Editing a nanobody against the N-terminal domain of a glutathione S-transferase

A tryptophan in one of the target's strands marked the binding site, with a hydrophobic patch beside it and an acidic helix nearby. The target was the N-terminal domain of a glutathione S-transferase from Gammaproteobacteria, and the binder was a nanobody (VHH). All structures and changes in binding described here were computed, not measured.

Target sequence: MADLNALSLYHKEHCPFCHKVRAVMTELKLDIPLVDMNANAEEWQRLQSEGGKGMVPCLRIDQGGETQWMYESDDIIEYLRDNFA

Starting nanobody: QVQLVESGGGLVQAGGSLRLACIASGRTRRLKIAAWFRQAPGKEREFVAAIELRDGSTYYGESVKGRFTISRDNAKNTVYLQMNRLKPEDTAVYFCAATEFYSKNLDSEKIWQFWGQGTQVTVSS

Predicted structure:
């Protein structure tokens, strides 16, 4: 079962694909923390090394002591709608 | 929901080959990585192999590298494990696993969202 408290969104403020995800989060009233790649060089590096790609938007999931990553705005949006709508 | 069903297990003599299949059904579009694990009697579950479903990149446990090949057929939602030059120590229940997420820790059981029920492989000497 998906846990909203396990989620954070790696994003850039002016990225159109990131805006699409944030718009859905607002529609669904989801309070998911945002991690701004322009303000967080260490987290940008972490995204590339741990997620495998330096691309945003990316949903970070922390569960059971493991960190996992979901890329692609459309996949993230569908995941959010399936689990929290 | 996603369901995974394994097939192709059985009894084979040492040096022989088997091909396992894992068929995924349900909401499979977001699956990103599939894997095989195995569990021998009295042992912990062991990572065997994984494949990234989109680009076909593969990863192998050290004990099977060079002998086993993981592959996928995305049109059939099926992942295969070709097992060659089988040894008695390959005897185990083989489990298919899959996830919608990427992770550095592919050998961790914790990252896999969906698991099959397992298929028995027995390698006789």
């Amino acid at each position: 079962m998906a846990d909203l408290n396990a989620l954070s969104l790696y994003h850039k403020e002016h990225c159109p694909f990131c805006h699409k995800v944030r718009a859905v989060m607002t529609e669904l009233k989801l309070d998911i923390p945002l991690v701004d790649m322009n303000a967080n060089a260490e987290e940008w590096q972490r995204l590339q090394s741990e997620g495998g790609k330096g691309m945003v938007p990316c949903l970070r999931i922390d569960q059971g002591g493991e960190t996992q990553w979901m890329y692609e705005s459309d996949d993230i949006i569908e995941y959010l709608r399936d689990n929290f709508a | 929901q996603v369901q995974l069903v394994e097939s192709g297990g059985g009894l084979v003599q040492a040096g022989g080959s088997l091909r396992l299949a894992c068929i995924a059904s349900g909401r499979t579009r977001r699956l990103k990585i599939a894997a095989w694990f195995r569990q021998a009697p009295g042992k912990e579950r062991e990572f065997v192999a994984a494949i990234e479903l989109r680009d076909g990149s593969t990863y192998y446990g050290e004990s099977v590298k060079g002998r086993f090949t993981i592959s996928r057929d995305n049109a059939k939602n099926t992942v295969y494990l070709q097992m060659n030059r089988l040894k008695p120590e390959d005897t185990a229940v083989y489990f298919c696993a899959a996830t919608e997420f990427y992770s550095k820790n592919l050998d961790s059981e914790k990252i896999w969202q969906f698991w099959g029920q397992g298929t028995q492989v027995t390698v006789s000497s």

Residues are numbered sequentially along each chain, not by an antibody scheme. At the start, the binder's CDR1 residues Arg27, Arg29, Arg30 and Lys32 formed a network of salt bridges with Asp75, Glu78 and Asp82 on the target's helix. CDR3 lay along the target strand containing Trp69.

Step 1 tried Lys104→Gly in CDR3, and the variant was predicted to perform worse than the starting design. The lysine had rested against the target's Glu50, which glycine hardly reached. Losing a long, positive side chain beside an acid may explain this, as may the extra flexibility that glycine gives a loop. Lys104 stayed.

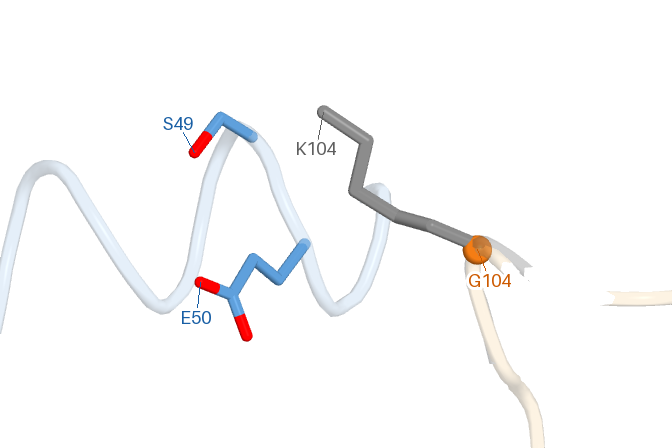
Lys104→Gly near target Ser49 and Glu50, with the old side chain in gray, the new one in orange and target residues in blue. In every panel, a dashed line is a polar contact in that particular model; the description keeps to bonds found in a majority of the models.

In step 2 the binder was modified by Ser103→Ala, and its predicted affinity held about steady. This CDR3 serine had only grazed the target's Glu50, Thr67 and Gln68, and alanine grazed the latter two. Elsewhere, binder Phe101 gained contact with target Trp69, while binder Lys104 lost its packing against Glu50. These shifts may have offset each other. The edit was not kept.

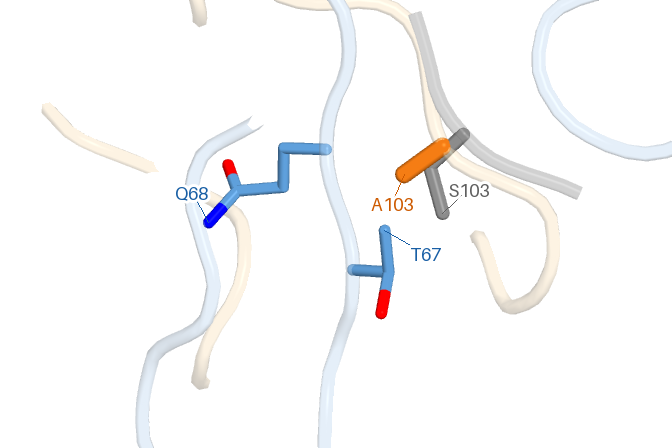
Ser103→Ala beside target Thr67 and Gln68.

For step 3, the model suggested that Phe101→Trp in CDR3 enhanced recognition of the target. Phenylalanine had sat against the target's Ile61, Gln68, Met70 and Tyr79. Tryptophan preserved those contacts and also reached Leu59 and Trp69, so its larger ring system probably covered this mostly hydrophobic patch more completely. The variant became the best design so far.

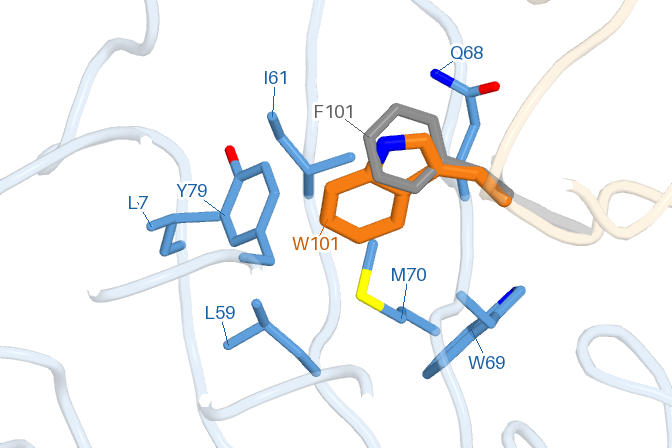
Phe101→Trp among target Leu59, Ile61, Gln68, Trp69, Met70 and Tyr79.

Step 4 introduced Ser57→Asn in CDR2, and the variant was predicted to outperform the best design so far. Neither residue made a lasting contact with the target, so the contacts did not explain the gain. Asn57 was carried forward along with Trp101.

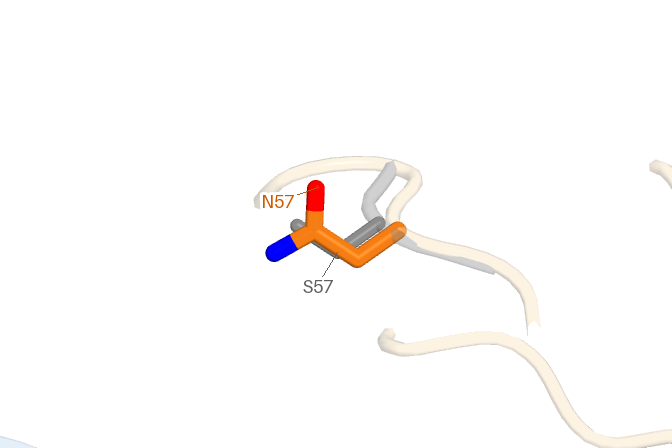
Ser57→Asn, with no target residue close enough to be drawn.

With Asp55→Glu in step 5's neighbouring position not yet tried, CDR2 was left as it stood.

Step 5 changed CDR3 by Asn105→Tyr, and the computed affinity fell sharply. Asparagine had formed a hydrogen bond with the target's Glu66, whereas tyrosine merely leaned on that residue. The binder's Lys110 also lost its hydrogen bond to the backbone of target Gly64. The bulky ring seems to have disturbed a small polar network without supplying a replacement. The edit was dropped.

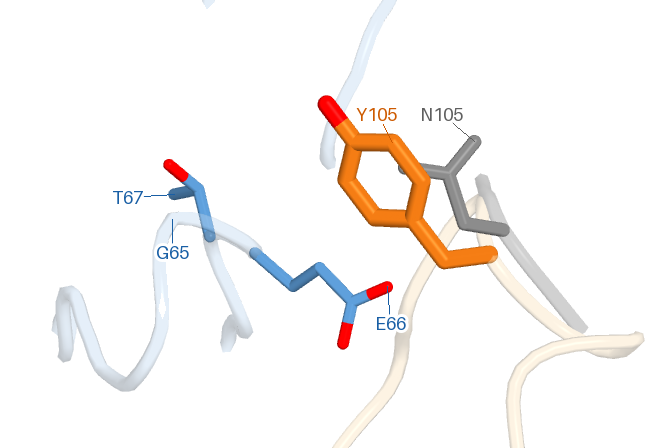
Asn105→Tyr beside target Gly65, Glu66 and Thr67.

In step 6, modelling indicated that Arg29→Tyr in CDR1 hindered recognition. The arginine's salt bridges to the target's Asp75 and Glu78 gave way to a hydrogen bond with Glu78, and the neighbouring binder Arg30 stopped packing against Asp75. A neutral hydroxyl was probably a poor substitute for a positive charge facing so acidic a helix. Arg29 was retained.

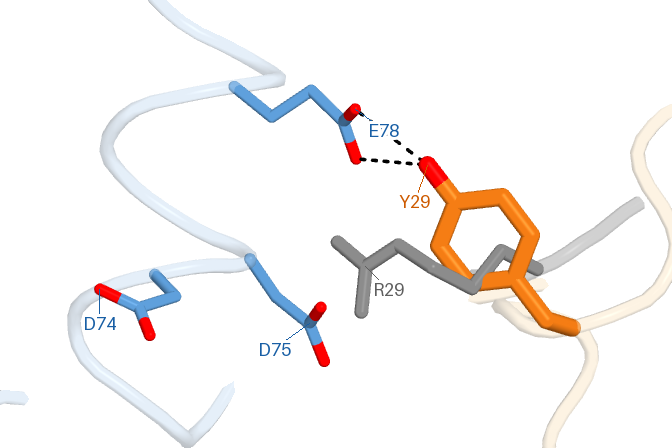
Arg29→Tyr facing target Asp74, Asp75 and Glu78.

The step 7 variant carried Asp55→Glu in CDR2 and was predicted to bind better than the best design so far. Aspartate had made no stable contact, but glutamate, longer by one methylene, lay against the target's Lys53 and formed a salt bridge with it. A close approach between the like charges of binder Arg54 and target Lys53 also disappeared. Both changes plausibly helped, and Glu55 joined Asn57 and Trp101.

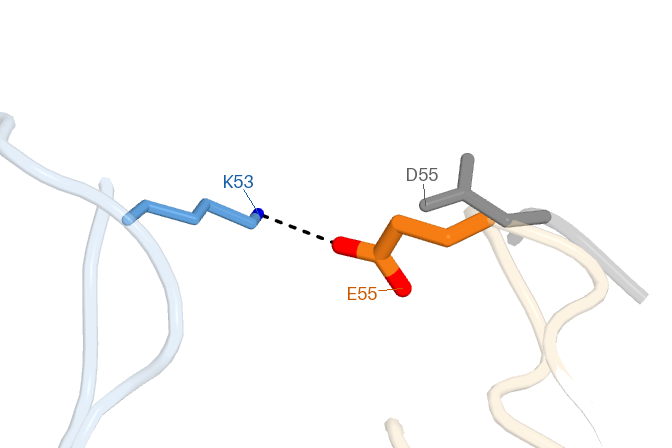
Asp55→Glu next to target Lys53.

Step 8 modified CDR3 through Lys104→Arg, and the expected affinity stayed about level. Arginine rested on the target's Glu50 just as lysine had. Taken with the glycine result, this suggested that either long, positive side chain suited the position. Lys104 remained in place.

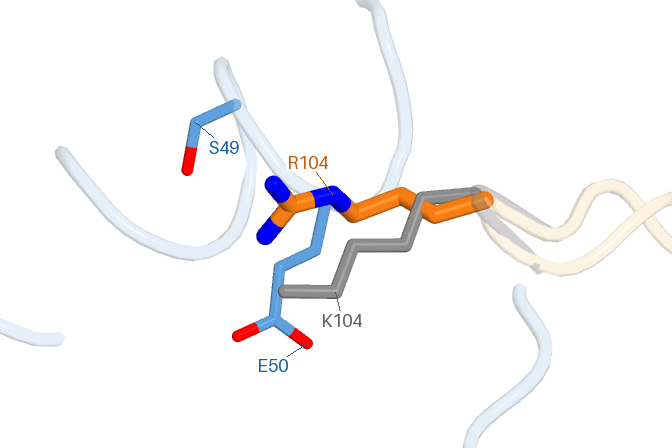
Lys104→Arg near target Ser49 and Glu50.

Step 9 was the reversion Trp101→Phe, which the model suggested weakened recognition. The smaller ring still met the target's Ile61, Gln68, Met70 and Tyr79 but gave up Leu59 and Trp69. This mirrored step 3 and showed that the predicted advantage of tryptophan persisted after the CDR2 edits. Trp101 was kept.

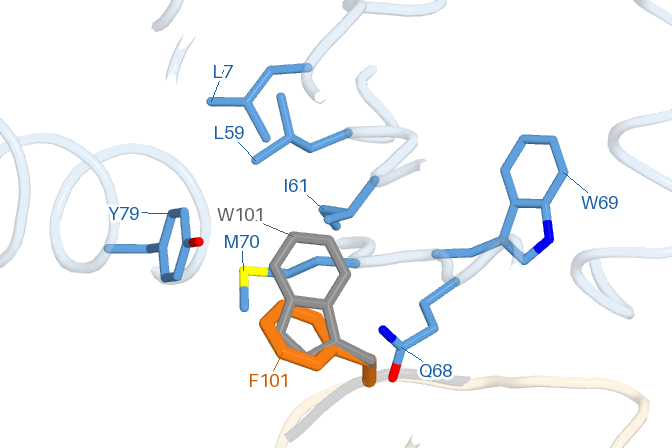
Trp101→Phe among target Leu59, Ile61, Gln68, Trp69, Met70 and Tyr79.

In step 10, the Trp101→Leu variant was predicted to perform far worse than the best design so far. Leucine touched the target's Ile61, Gln68 and Met70 but lost Leu59, Trp69 and Tyr79. New packing between binder Tyr102 and target Lys53 did not compensate. Hydrophobic character alone was apparently not enough where a broad, flat ring could span the patch. The edit was discarded.

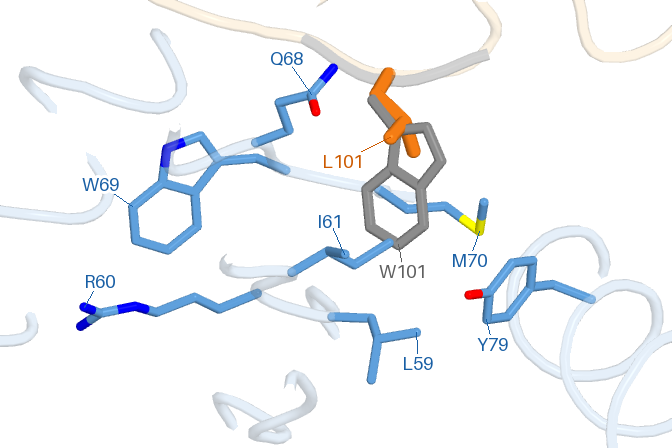
Trp101→Leu with target Leu59, Ile61, Gln68, Trp69, Met70 and Tyr79 around it.

Step 11 trimmed a CDR1 side chain with Arg30→Ala, and predicted affinity fell. Arginine had lain across the target's Asp75, Glu78 and Tyr79 while forming salt bridges with Glu78 and Asp82. Alanine had no sustained contact at all. Packing and charge pairing were removed together, so either or both could account for the loss. Arg30 stayed.

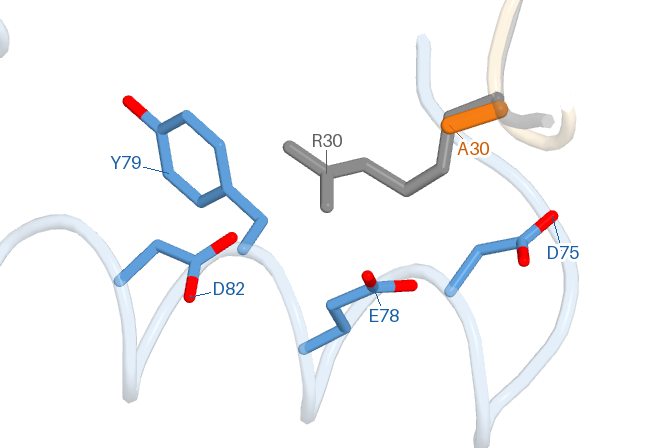
Arg30→Ala opposite target Asp75, Glu78, Tyr79 and Asp82.

For step 12, the model suggested that Trp101→Tyr greatly hindered recognition. Like phenylalanine, tyrosine contacted the target's Ile61, Gln68, Met70 and Tyr79 and missed Leu59 and Trp69. The contacts therefore did not explain why its penalty was larger. One possibility is that its hydroxyl sat in nonpolar surroundings without a hydrogen-bonding partner. Tryptophan was again retained.

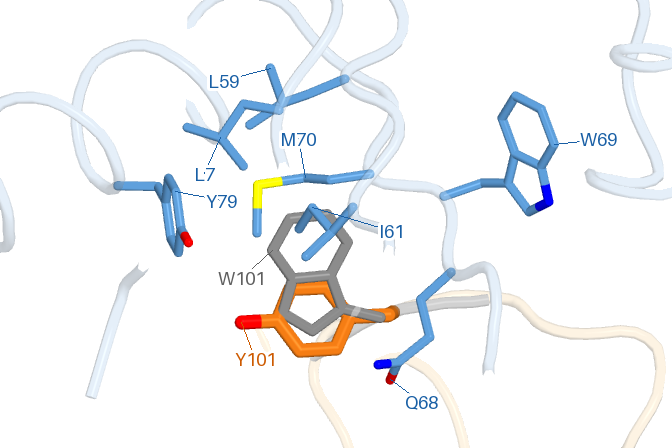
Trp101→Tyr among target Leu59, Ile61, Gln68, Trp69, Met70 and Tyr79.

Step 13 placed Tyr102→His in CDR3, and the variant was computed to bind less well than the best design so far. By this stage the tyrosine formed a hydrogen bond with the target's Lys53, as well as packing against Tyr71 and pairing backbone to backbone with Trp69. Histidine kept the Tyr71 and Trp69 interactions but lost the bond to Lys53, a likely cause of the decline. It was not adopted.

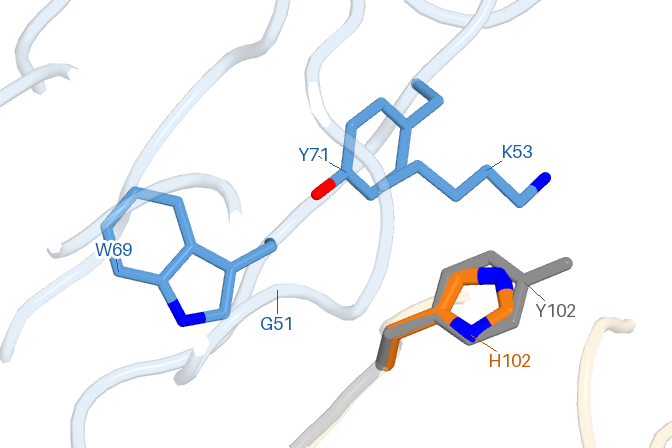
Tyr102→His near target Gly51, Lys53, Trp69 and Tyr71.

In step 14 the binder received Asn105→Arg, and its modelled affinity was little changed. The hydrogen bond to the target's Glu66 was replaced by packing and a salt bridge with the same residue. Unlike tyrosine, arginine preserved a polar link to this acid, which may be why its size was tolerated. The added charge brought no clear benefit, so Asn105 stayed.

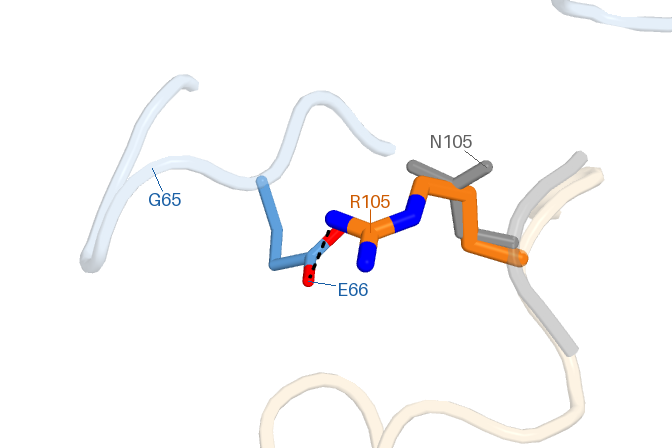
Asn105→Arg beside target Gly65 and Glu66.

Step 15 tested Lys110→Trp in CDR3, which was predicted to impair recognition. Lysine had hydrogen-bonded to the backbone of the target's Gly64 and lain against Glu66, while tryptophan found no steady partner. A flexible chain ending in an amine probably suited this polar loop and strand better than a rigid ring did. Lys110 was retained.

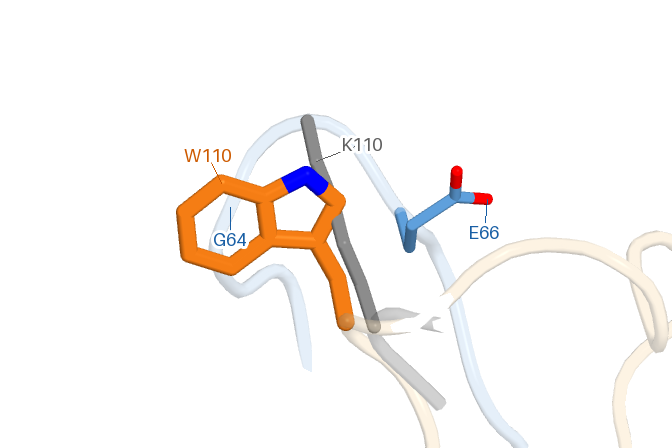
Lys110→Trp near target Gly64 and Glu66.

The Arg30→Ser variant of step 16 fared worse in the predictions than the best design so far. Serine, like alanine, lost the salt bridges to the target's Glu78 and Asp82 and all the packing along that helix. A small polar group evidently could not stand in for the reach and charge of arginine. The edit was set aside.

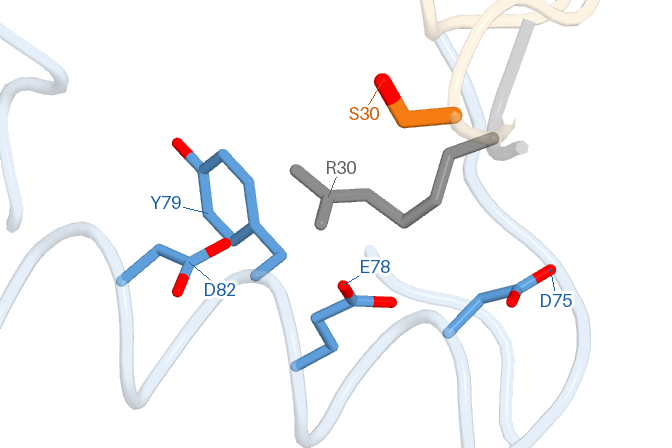
Arg30→Ser opposite target Asp75, Glu78, Tyr79 and Asp82.

Step 17 modified the binder through Tyr102→Gln, and its expected affinity dropped. Glutamine kept the backbone hydrogen bond with the target's Trp69 and the contact with Tyr71, and it added packing against Trp69. As with histidine, however, the hydrogen bond to Lys53 was gone. That shared loss pointed to a role for the bond, although tyrosine's larger ring may also have mattered. Tyr102 stayed.

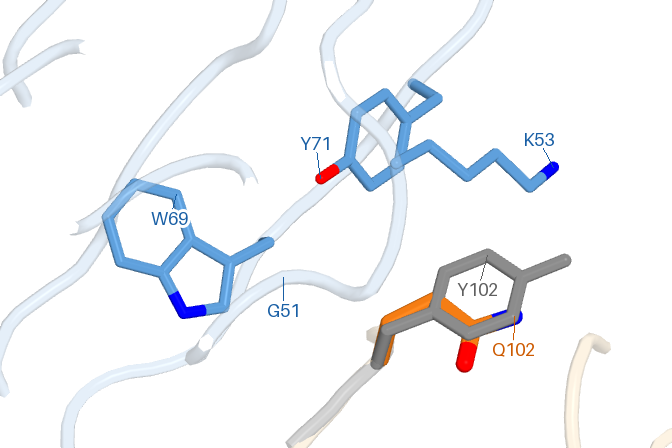
Tyr102→Gln near target Gly51, Lys53, Trp69 and Tyr71.

The best design overall was the one reached in step 7, carrying Asp55→Glu/Ser57→Asn/Phe101→Trp. It was predicted to bind far better than the starting nanobody, and its interface was modelled with confidence.

Final sequence: QVQLVESGGGLVQAGGSLRLACIASGRTRRLKIAAWFRQAPGKEREFVAAIELREGNTYYGESVKGRFTISRDNAKNTVYLQMNRLKPEDTAVYFCAATEWYSKNLDSEKIWQFWGQGTQVTVSS

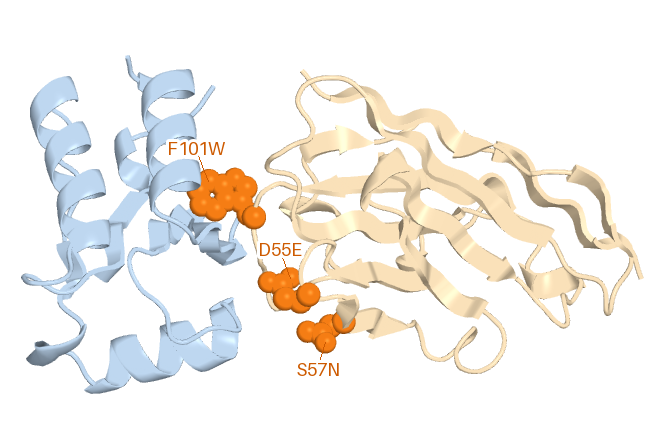
The whole final complex, with the target in pale blue, the binder in pale orange and the side chains that differ from the start as orange spheres.

Against this target, the predictions favored tryptophan at binder position 101, spanning the target's Leu59, Ile61, Gln68, Trp69, Met70 and Tyr79. They also favored arginines at binder positions 29 and 30, facing the acidic helix. The target's Lys53 was best met by a glutamate at 55, long enough for a salt bridge, and a tyrosine at 102, which supplied a hydrogen bond. Asparagine at 57 was preferred to serine for reasons the contacts did not reveal.

Along the rest of CDR3, the predictions favored lysine or arginine at 104 near target Glu50, asparagine or arginine at 105 as a polar partner for target Glu66, and lysine at 110 for the backbone of target Gly64. They argued against smaller side chains at 101, especially leucine or tyrosine, against shortening 30 or 104, and against histidine or glutamine at 102. They also argued against aromatic rings in place of the polar residues at 29, 105 and 110, since a larger ring improved predicted binding only where it faced the hydrophobic patch.